# Mutations in a minibinder against ribosomal protein uS8

The target was small ribosomal subunit protein uS8 from the Parcubacteria group.

Target sequence: MIMDPISDMLIRIKNASLVAKEIVLVPHSKIKQEIANLMKEKGYLSSVEVRGRKSRKVLELAPVYGADGEAKLHDIKKISKPSKRVYKKSAELRPIKKGFGFSIVSTSKGLKTDESARREKVGGEILCEIW

Starting binder sequence: MTLKQYIKKLERAFIVHENRKAEARKFYAEEGQYTQEDLQLHLGELAQEHVQALKNIYEEYLNS

Backbone model:
């Protein structure tokens, strides 16, 4: 069975964070870059860079670590899966982990955080939860 | 910034650069879809950024 490309990137970020790697590399795609940019916006990545040429691009990500060396990222949970898609209306979007994390929502207006999706009153597919 | 702080920033920049190169070499060795030419392009981009980082640190020192 072919692994979901989003799940592959999330697993690589999670594993890199556990061993305090400074840099994580994954094969590039536009949706991976959008997810990474949202993670950077929320303070879980310090940089998101695209490397290489056209059809063989690589996405370079830098996880955020605190002064004690602990990753800001604690965990990532893939919510919507090929076997079961999960959709929610904007009114059904609630803060996760009492506000200590965020969800990535695929909406008609593009990828949004749960906070942005609620504010713009759009719902969609819940891709993952990050805390 | 002091001379000591400047030297420390240079040392950090070098460590970061070596780590970025090592991760790139590992990535291209593990991923079968990329070529040696792809690796060399990536390393070249890292080298350009490293030079720019050193210039930025130097300018910060001069302006302090």
């Amino acid at each position: 069975m072919i692994m979901d490309p989003i799940s592959d990137m999330l697993i690589r970020i999670k594993n890199a964070s556990l061993v305090a790697k400074e840099i994580v590399l994954v094969p590039h795609s536009k949706i991976k870059q959008e997810i990474a940019n949202l993670m950077k916006e929320k303070g879980y990545l310090s940089s998101v860079e695209v490397r290489g040429r056209k059809s063989r691009k690589v996405l370079e990500l830098a996880p955020v670590y605190g002064a004690d060396g602990e990753a800001k990222l604690h965990d990532i949970k893939k919510i919507s899966k090929p076997s079961k898609r999960v959709y929610k209306k904007s009114a059904e979007l609630r803060p996760i982990k009492k506000g200590f994390g965020f969800s990535i929502v695929s909406t008609s207006k593009g990828l949004k955080t749960d906070e942005s999706a609620r504010r713009e009153k759009v719902g969609g597919e819940i891709l993952c939860e990050i805390w | 910034m002091t001379l000591k702080q400047y030297i420390k920033k240079l040392e950090r920049a070098f460590i970061v650069h070596e780590n970025r190169k090592a991760e790139a070499r590992k990535f291209y060795a593990e991923e079968g879809q990329y070529t040696q030419e792809d690796l060399q392009l990536h390393l070249g981009e890292l080298a350009q950024e490293h030079v720019q980082a050193l210039k930025n640190i130097y300018e910060e020192y001069l302006n302090s």

All structures and binding outcomes described here were predicted by computer rather than measured.

Design 1. Mutating glutamate 23 to isoleucine, in the binder's first helix, gave a design that outperformed the starting sequence in silico. The glutamate had formed a salt bridge with target Lys21 and rested against it and target Ile23. The isoleucine lay against target Ile23 and Leu25, suggesting that this nonpolar patch suited a hydrophobic side chain. Binder Glu45 also traded a backbone hydrogen bond with target Gly52 for a salt bridge with Arg51. This design became the parent sequence.

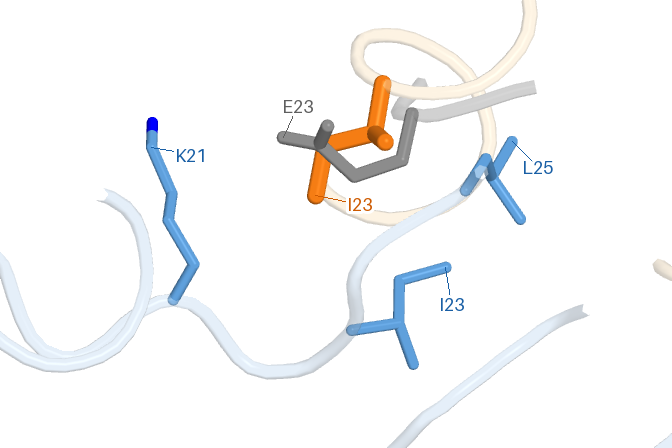
Binder glutamate 23 (gray) to isoleucine (orange), with target Lys21, Ile23 and Leu25 in blue. Each close-up shows one of several predicted models, with close polar atoms joined by dashes; the text follows the consensus of the predictions, so the two can differ.

Design 2. With aspartate 38 changed to arginine in the second helix, the binder was predicted to bind more weakly than the parent sequence. The aspartate had paired with target Arg53 and leaned on Arg56, whereas the arginine hydrogen-bonded to the backbone of Ser55 and Arg56. Those bonds probably did not compensate for placing a positive charge beside an already basic loop.

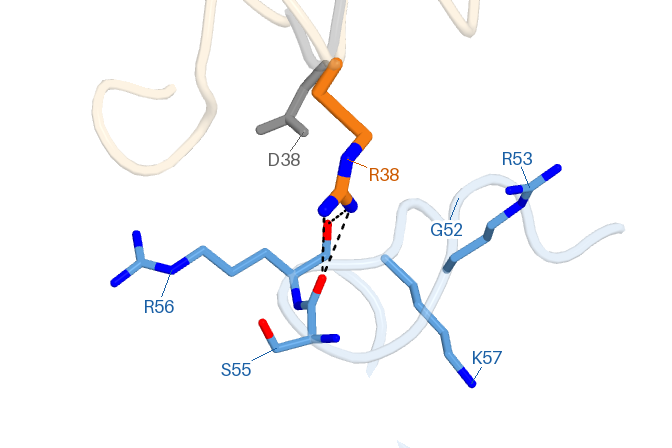
Aspartate 38 to arginine, with target Arg53, Ser55 and Arg56.

Design 3. The mutation of arginine 20 to lysine, in the first helix, left the prediction about level and was not kept. Both side chains touched target Ile23. Lysine gave up a salt bridge with target Glu60 but also avoided the like charge of Arg51, so the two effects may have cancelled.

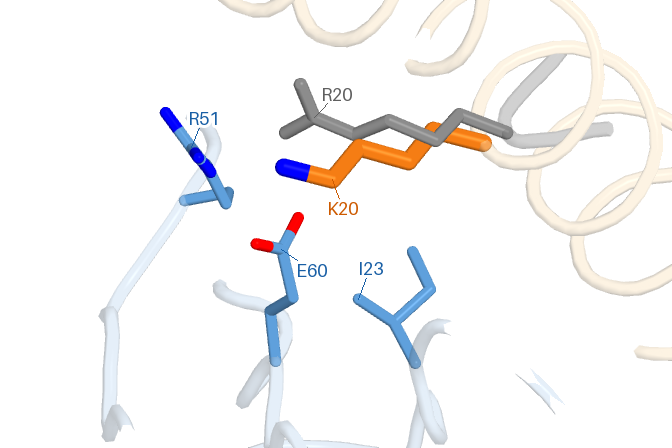
Arginine 20 to lysine, with target Ile23, Arg51 and Glu60.

Design 4. Changing glutamate 37 to methionine in the second helix made no appreciable difference in silico, and the parent sequence stood. A salt bridge with target Arg53 disappeared, and the methionine found no lasting partner. That bridge seemed dispensable, perhaps because binder Asp38 also paired with the same arginine.

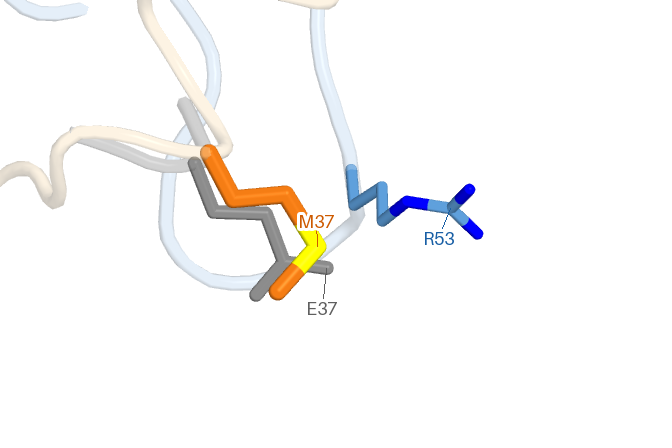
Glutamate 37 to methionine, with target Arg53.

Design 5. Tyrosine 34 to leucine, in the loop between the binder's helices, came out far behind in the prediction. The tyrosine had lain against target Arg56 and Val58 and hydrogen-bonded to the backbone of Lys57. Leucine, which is shorter and has no hydroxyl, kept only the Arg56 contact. Binder Tyr28 also parted from target Val58.

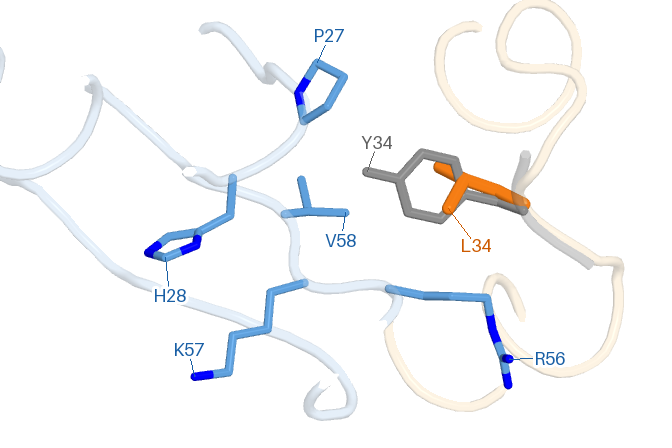
Tyrosine 34 to leucine, with target Arg56, Lys57 and Val58.

Design 6. When alanine 24 was mutated to tyrosine in the first helix, the design underperformed badly in silico. Alanine had only grazed target Leu25, while tyrosine pressed against target Ile23 and Leu25 and hydrogen-bonded to Arg51 and Glu60. However, binder Asn19 lost its hold on target Glu22, as did binder Tyr28 on target Val58. The large ring may have made its own contacts by wedging the surrounding surfaces apart.

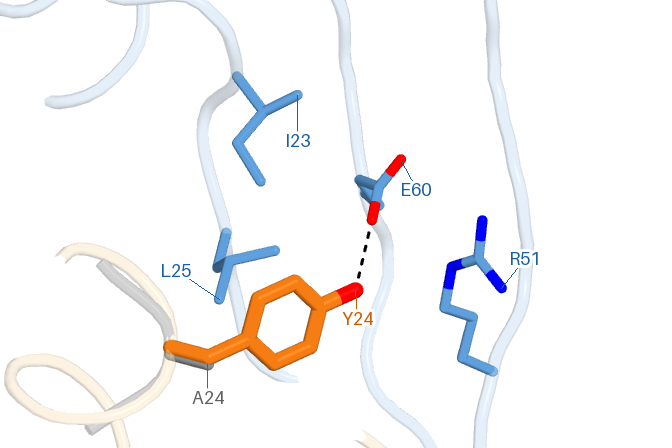
Alanine 24 to tyrosine, with target Ile23, Leu25, Arg51 and Glu60.

Design 7. The loop mutation glutamine 33 to tryptophan was predicted to weaken binding. The indole settled against target Pro27 and Arg56, which glutamine had scarcely reached. Meanwhile, binder Tyr34 lost both its contact with target Arg56 and its hydrogen bond to Lys57, and binder Tyr28 left target Val58. The added bulk apparently displaced more valuable interactions.

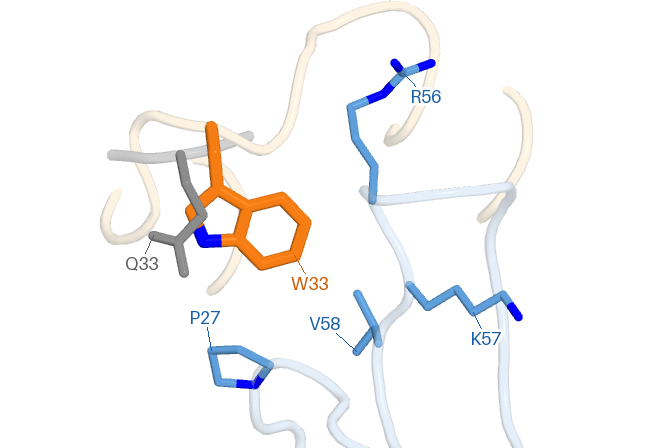
Glutamine 33 to tryptophan, with target Pro27, Arg56, Lys57 and Val58.

Design 8. Lengthening aspartate 38 to glutamate put the design behind the parent sequence in the prediction. The charge was unchanged, but the salt bridge moved from target Arg53 to Arg56, and binder Tyr28 no longer met target Val58. Together with design 2, this suggested that the position needed a short side chain as well as a negative one.

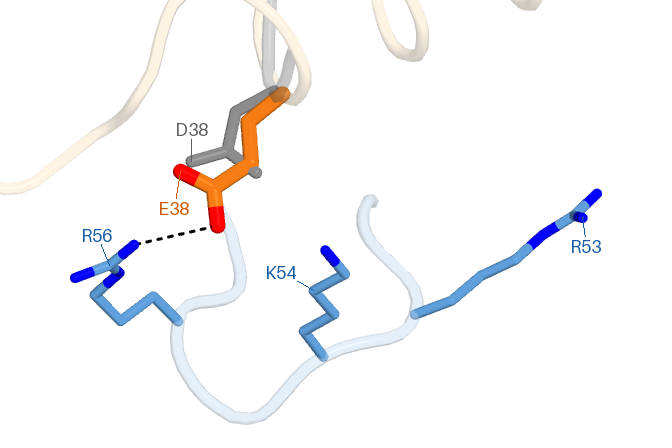
Aspartate 38 to glutamate, with target Arg53, Lys54 and Arg56.

Design 9. Much weaker binding was predicted for phenylalanine 27 to valine, in the first helix. The phenyl ring had spanned target Leu25, Val26, Pro27 and Val58, a hydrophobic surface formed mostly by strands, whereas valine reached only Leu25. Binder Asn19 and Ile23 also lost contact with target Glu22 and Leu25, respectively. The ring therefore appeared to anchor much of the helix.

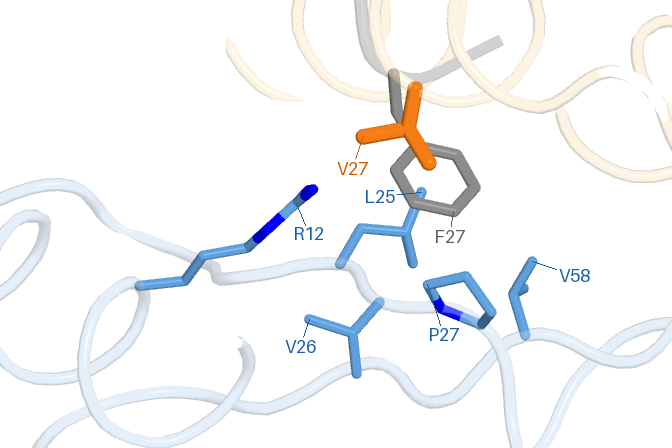
Phenylalanine 27 to valine, with target Leu25, Val26, Pro27 and Val58.

Design 10. In the second helix, histidine 42 to glutamine underperformed the parent sequence in silico. Histidine had fitted against target Leu25 and Arg51, but glutamine only skimmed these residues and Val58. Binder Tyr28 lost its contact with target Val58 as well. A flexible amide presumably filled the space less well than a flat ring.

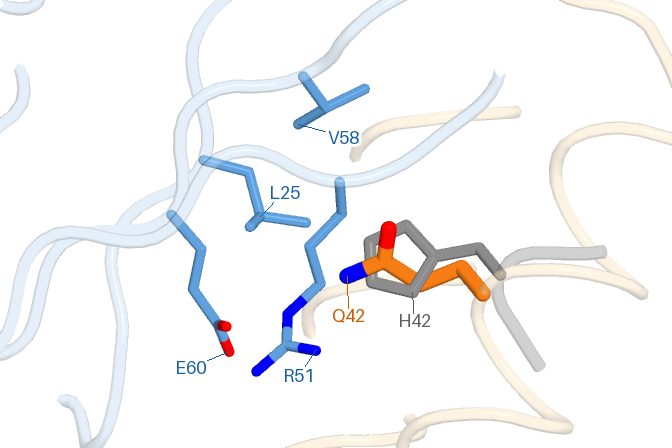
Histidine 42 to glutamine, with target Leu25, Arg51, Val58 and Glu60.

Design 11. A binder carrying tyrosine 34 to methionine was predicted to bind far more weakly. Like leucine, methionine retained contact with target Arg56 but lost Val58 and the hydrogen bond to Lys57. Binder Asn19 and Tyr28 also came away from their partners. A flexible hydrophobic chain seemed a poor substitute for the ring and its hydroxyl.

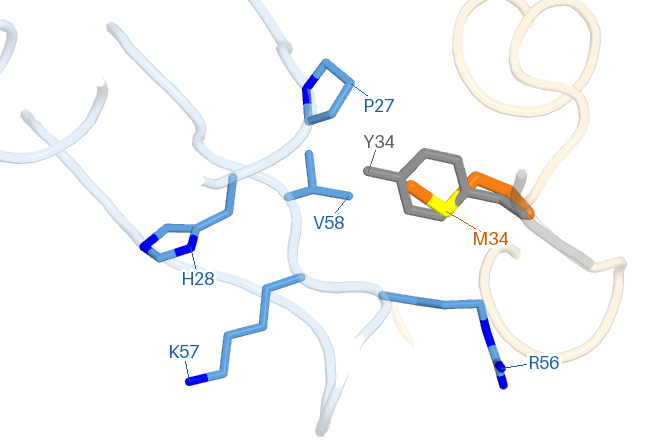
Tyrosine 34 to methionine, with target Arg56, Lys57 and Val58.

Design 12. Trimming the binder's isoleucine 23 to alanine left the design behind in the prediction. Alanine still touched target Ile23 but fell short of Leu25, and binder Glu45 returned from target Arg51 to the backbone of Gly52. The result suggested that isoleucine contributed useful nonpolar bulk, beyond simply removing the original charge.

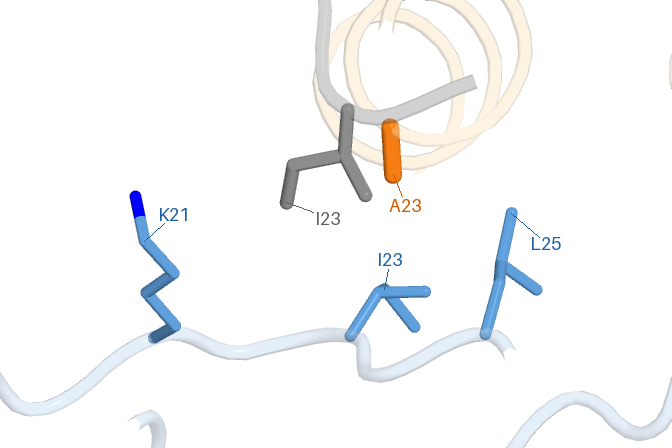
Binder isoleucine 23 to alanine, with target Lys21, Ile23 and Leu25.

Design 13. With glutamate 45 changed to tyrosine in the second helix, the binder was predicted to bind more tightly. The salt bridge with target Arg51 gave way to packing against the same residue, plausibly because aromatic rings associate well with arginine side chains. Binder His42 gained a hydrogen bond to target Glu60, which may also have helped, and binder Ile23 exchanged its contact with target Leu25 for one with Lys21. This design became the parent sequence.

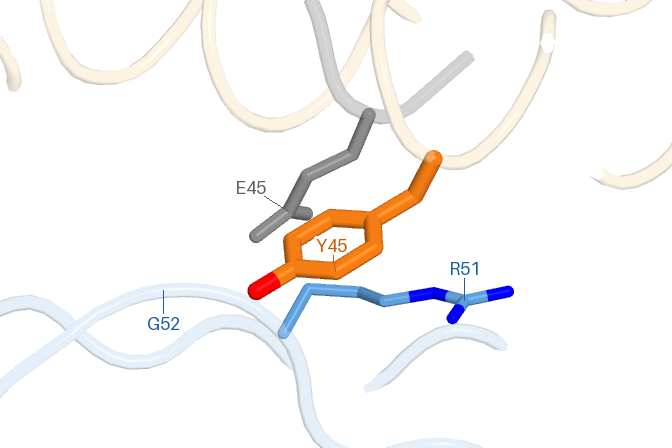
Glutamate 45 to tyrosine, with target Arg51 and Gly52.

Design 14. Tyrosine 28 to valine, in the first helix, fell far behind the new parent sequence in the prediction. The tyrosine had reached target Val58, while the short replacement made no sustained contact. New contacts from binder Tyr34 to target Pro27 and from binder Leu41 to target Gly52 did not make up the difference, which pointed to the importance of covering Val58.

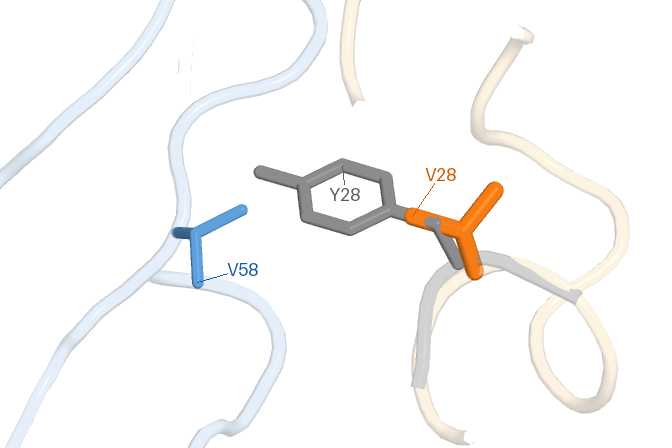
Tyrosine 28 to valine, with target Val58.

Design 15. Mutating the binder's isoleucine 23 to methionine produced a design that underperformed in silico. Both residues lay against target Lys21 and Ile23, so the contacts did not explain the result. One possibility was that the more flexible methionine paid a greater entropic cost to sit in the same place.

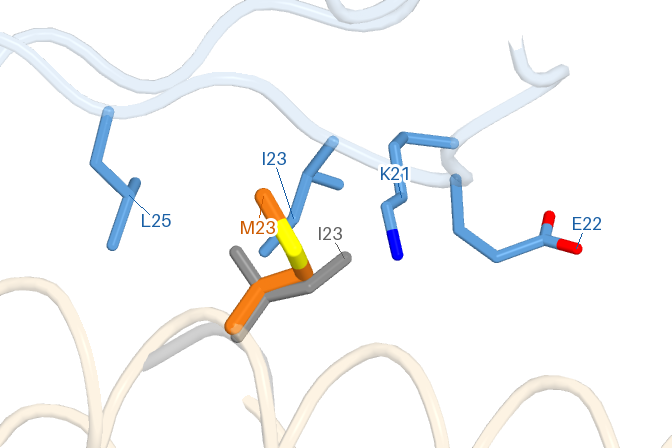
Binder isoleucine 23 to methionine, with target Lys21, Glu22, Ile23 and Leu25.

Design 16. Histidine 42 to tyrosine roughly matched the parent sequence in the prediction and was not carried forward. Tyrosine preserved the packing against target Leu25 and Arg51 and the hydrogen bond to Glu60, while adding some packing against Glu60. Set beside the glutamine result, this implied that either polar aromatic ring could serve here.

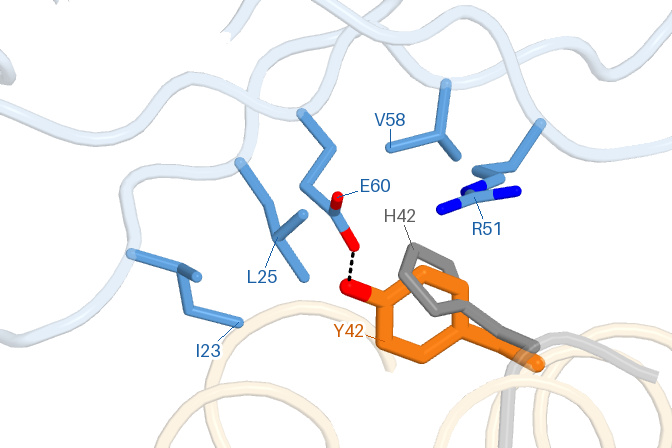
Histidine 42 to tyrosine, with target Leu25, Arg51 and Glu60.

Design 17. Changing tyrosine 34 to isoleucine caused a large drop in predicted binding. Isoleucine merely brushed target Arg56 and Val58, and its side chain could not hydrogen-bond to Lys57. A new hydrogen bond from binder Thr35 to target Arg53 did not rescue it. As with leucine and methionine, the loss of the ring could not be separated from the loss of the hydroxyl.

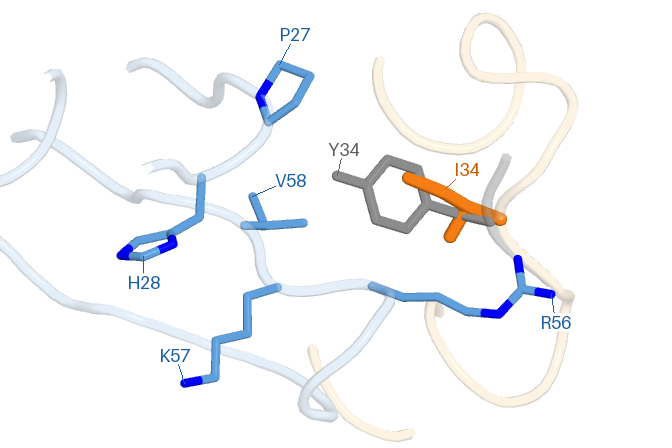
Tyrosine 34 to isoleucine, with target Arg56, Lys57 and Val58.

Design 18. Predicted binding was essentially unchanged by asparagine 19 to arginine, in the first helix, and the parent sequence was retained. Both side chains rested against target Glu22, with a salt bridge replacing the asparagine's hydrogen bond. The cost of desolvating and ordering the arginine may have offset the added attraction.

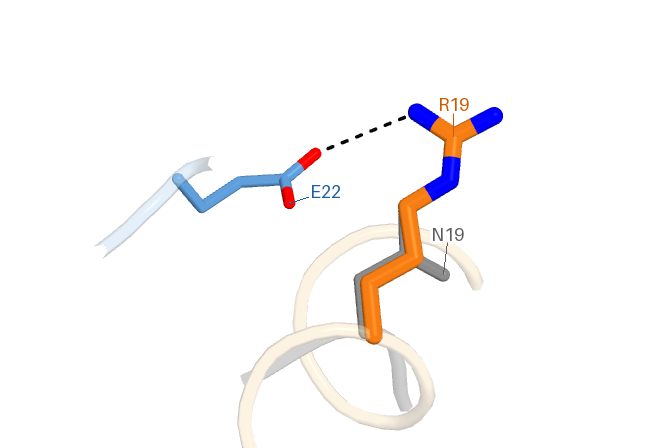
Asparagine 19 to arginine, with target Glu22.

The best overall was design 13, which combined glutamate 23 to isoleucine with glutamate 45 to tyrosine. It far outperformed the starting sequence in silico, and its interface was predicted with confidence.

Final binder sequence: MTLKQYIKKLERAFIVHENRKAIARKFYAEEGQYTQEDLQLHLGYLAQEHVQALKNIYEEYLNS

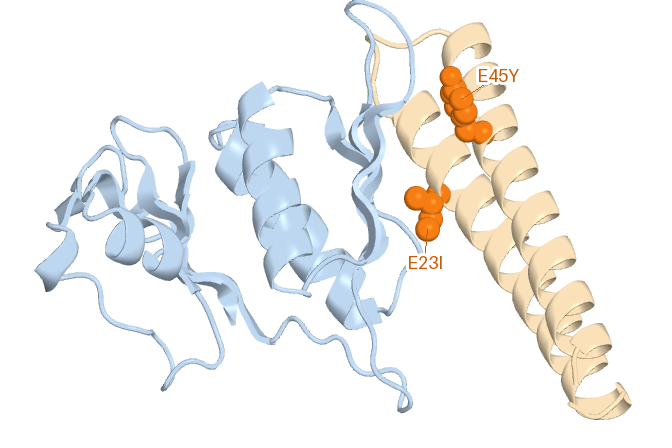
The final complex, with the target in pale blue, the binder in pale orange and the mutated binder side chains Ile23 and Tyr45 as orange spheres.

Against this target, the predictions favored an interface built on the binder's aromatic residues Phe27, Tyr28 and Tyr34. All three met target Val58, with the phenylalanine also covering target Leu25 through Pro27 and the loop tyrosine bonding to the backbone of target Lys57. Every nonaromatic replacement tried at these positions carried a large predicted penalty.

Around that core, the predictions preferred isoleucine at binder position 23 to a charged, smaller or more flexible residue. They favored tyrosine at 45 against target Arg51, histidine or tyrosine at 42 beside target Leu25, Arg51 and Glu60, and the short, acidic aspartate at 38 facing the target's basic loop. Binder positions 19, 20 and 37 each tolerated the one substitution tried, so an individual salt bridge was a poor guide to predicted binding.

The changes to avoid, by these predictions, were removing the interface rings, lengthening binder Asp38 or reversing its charge, and placing bulky rings at binder positions 24 and 33, where new contacts came at the expense of established ones.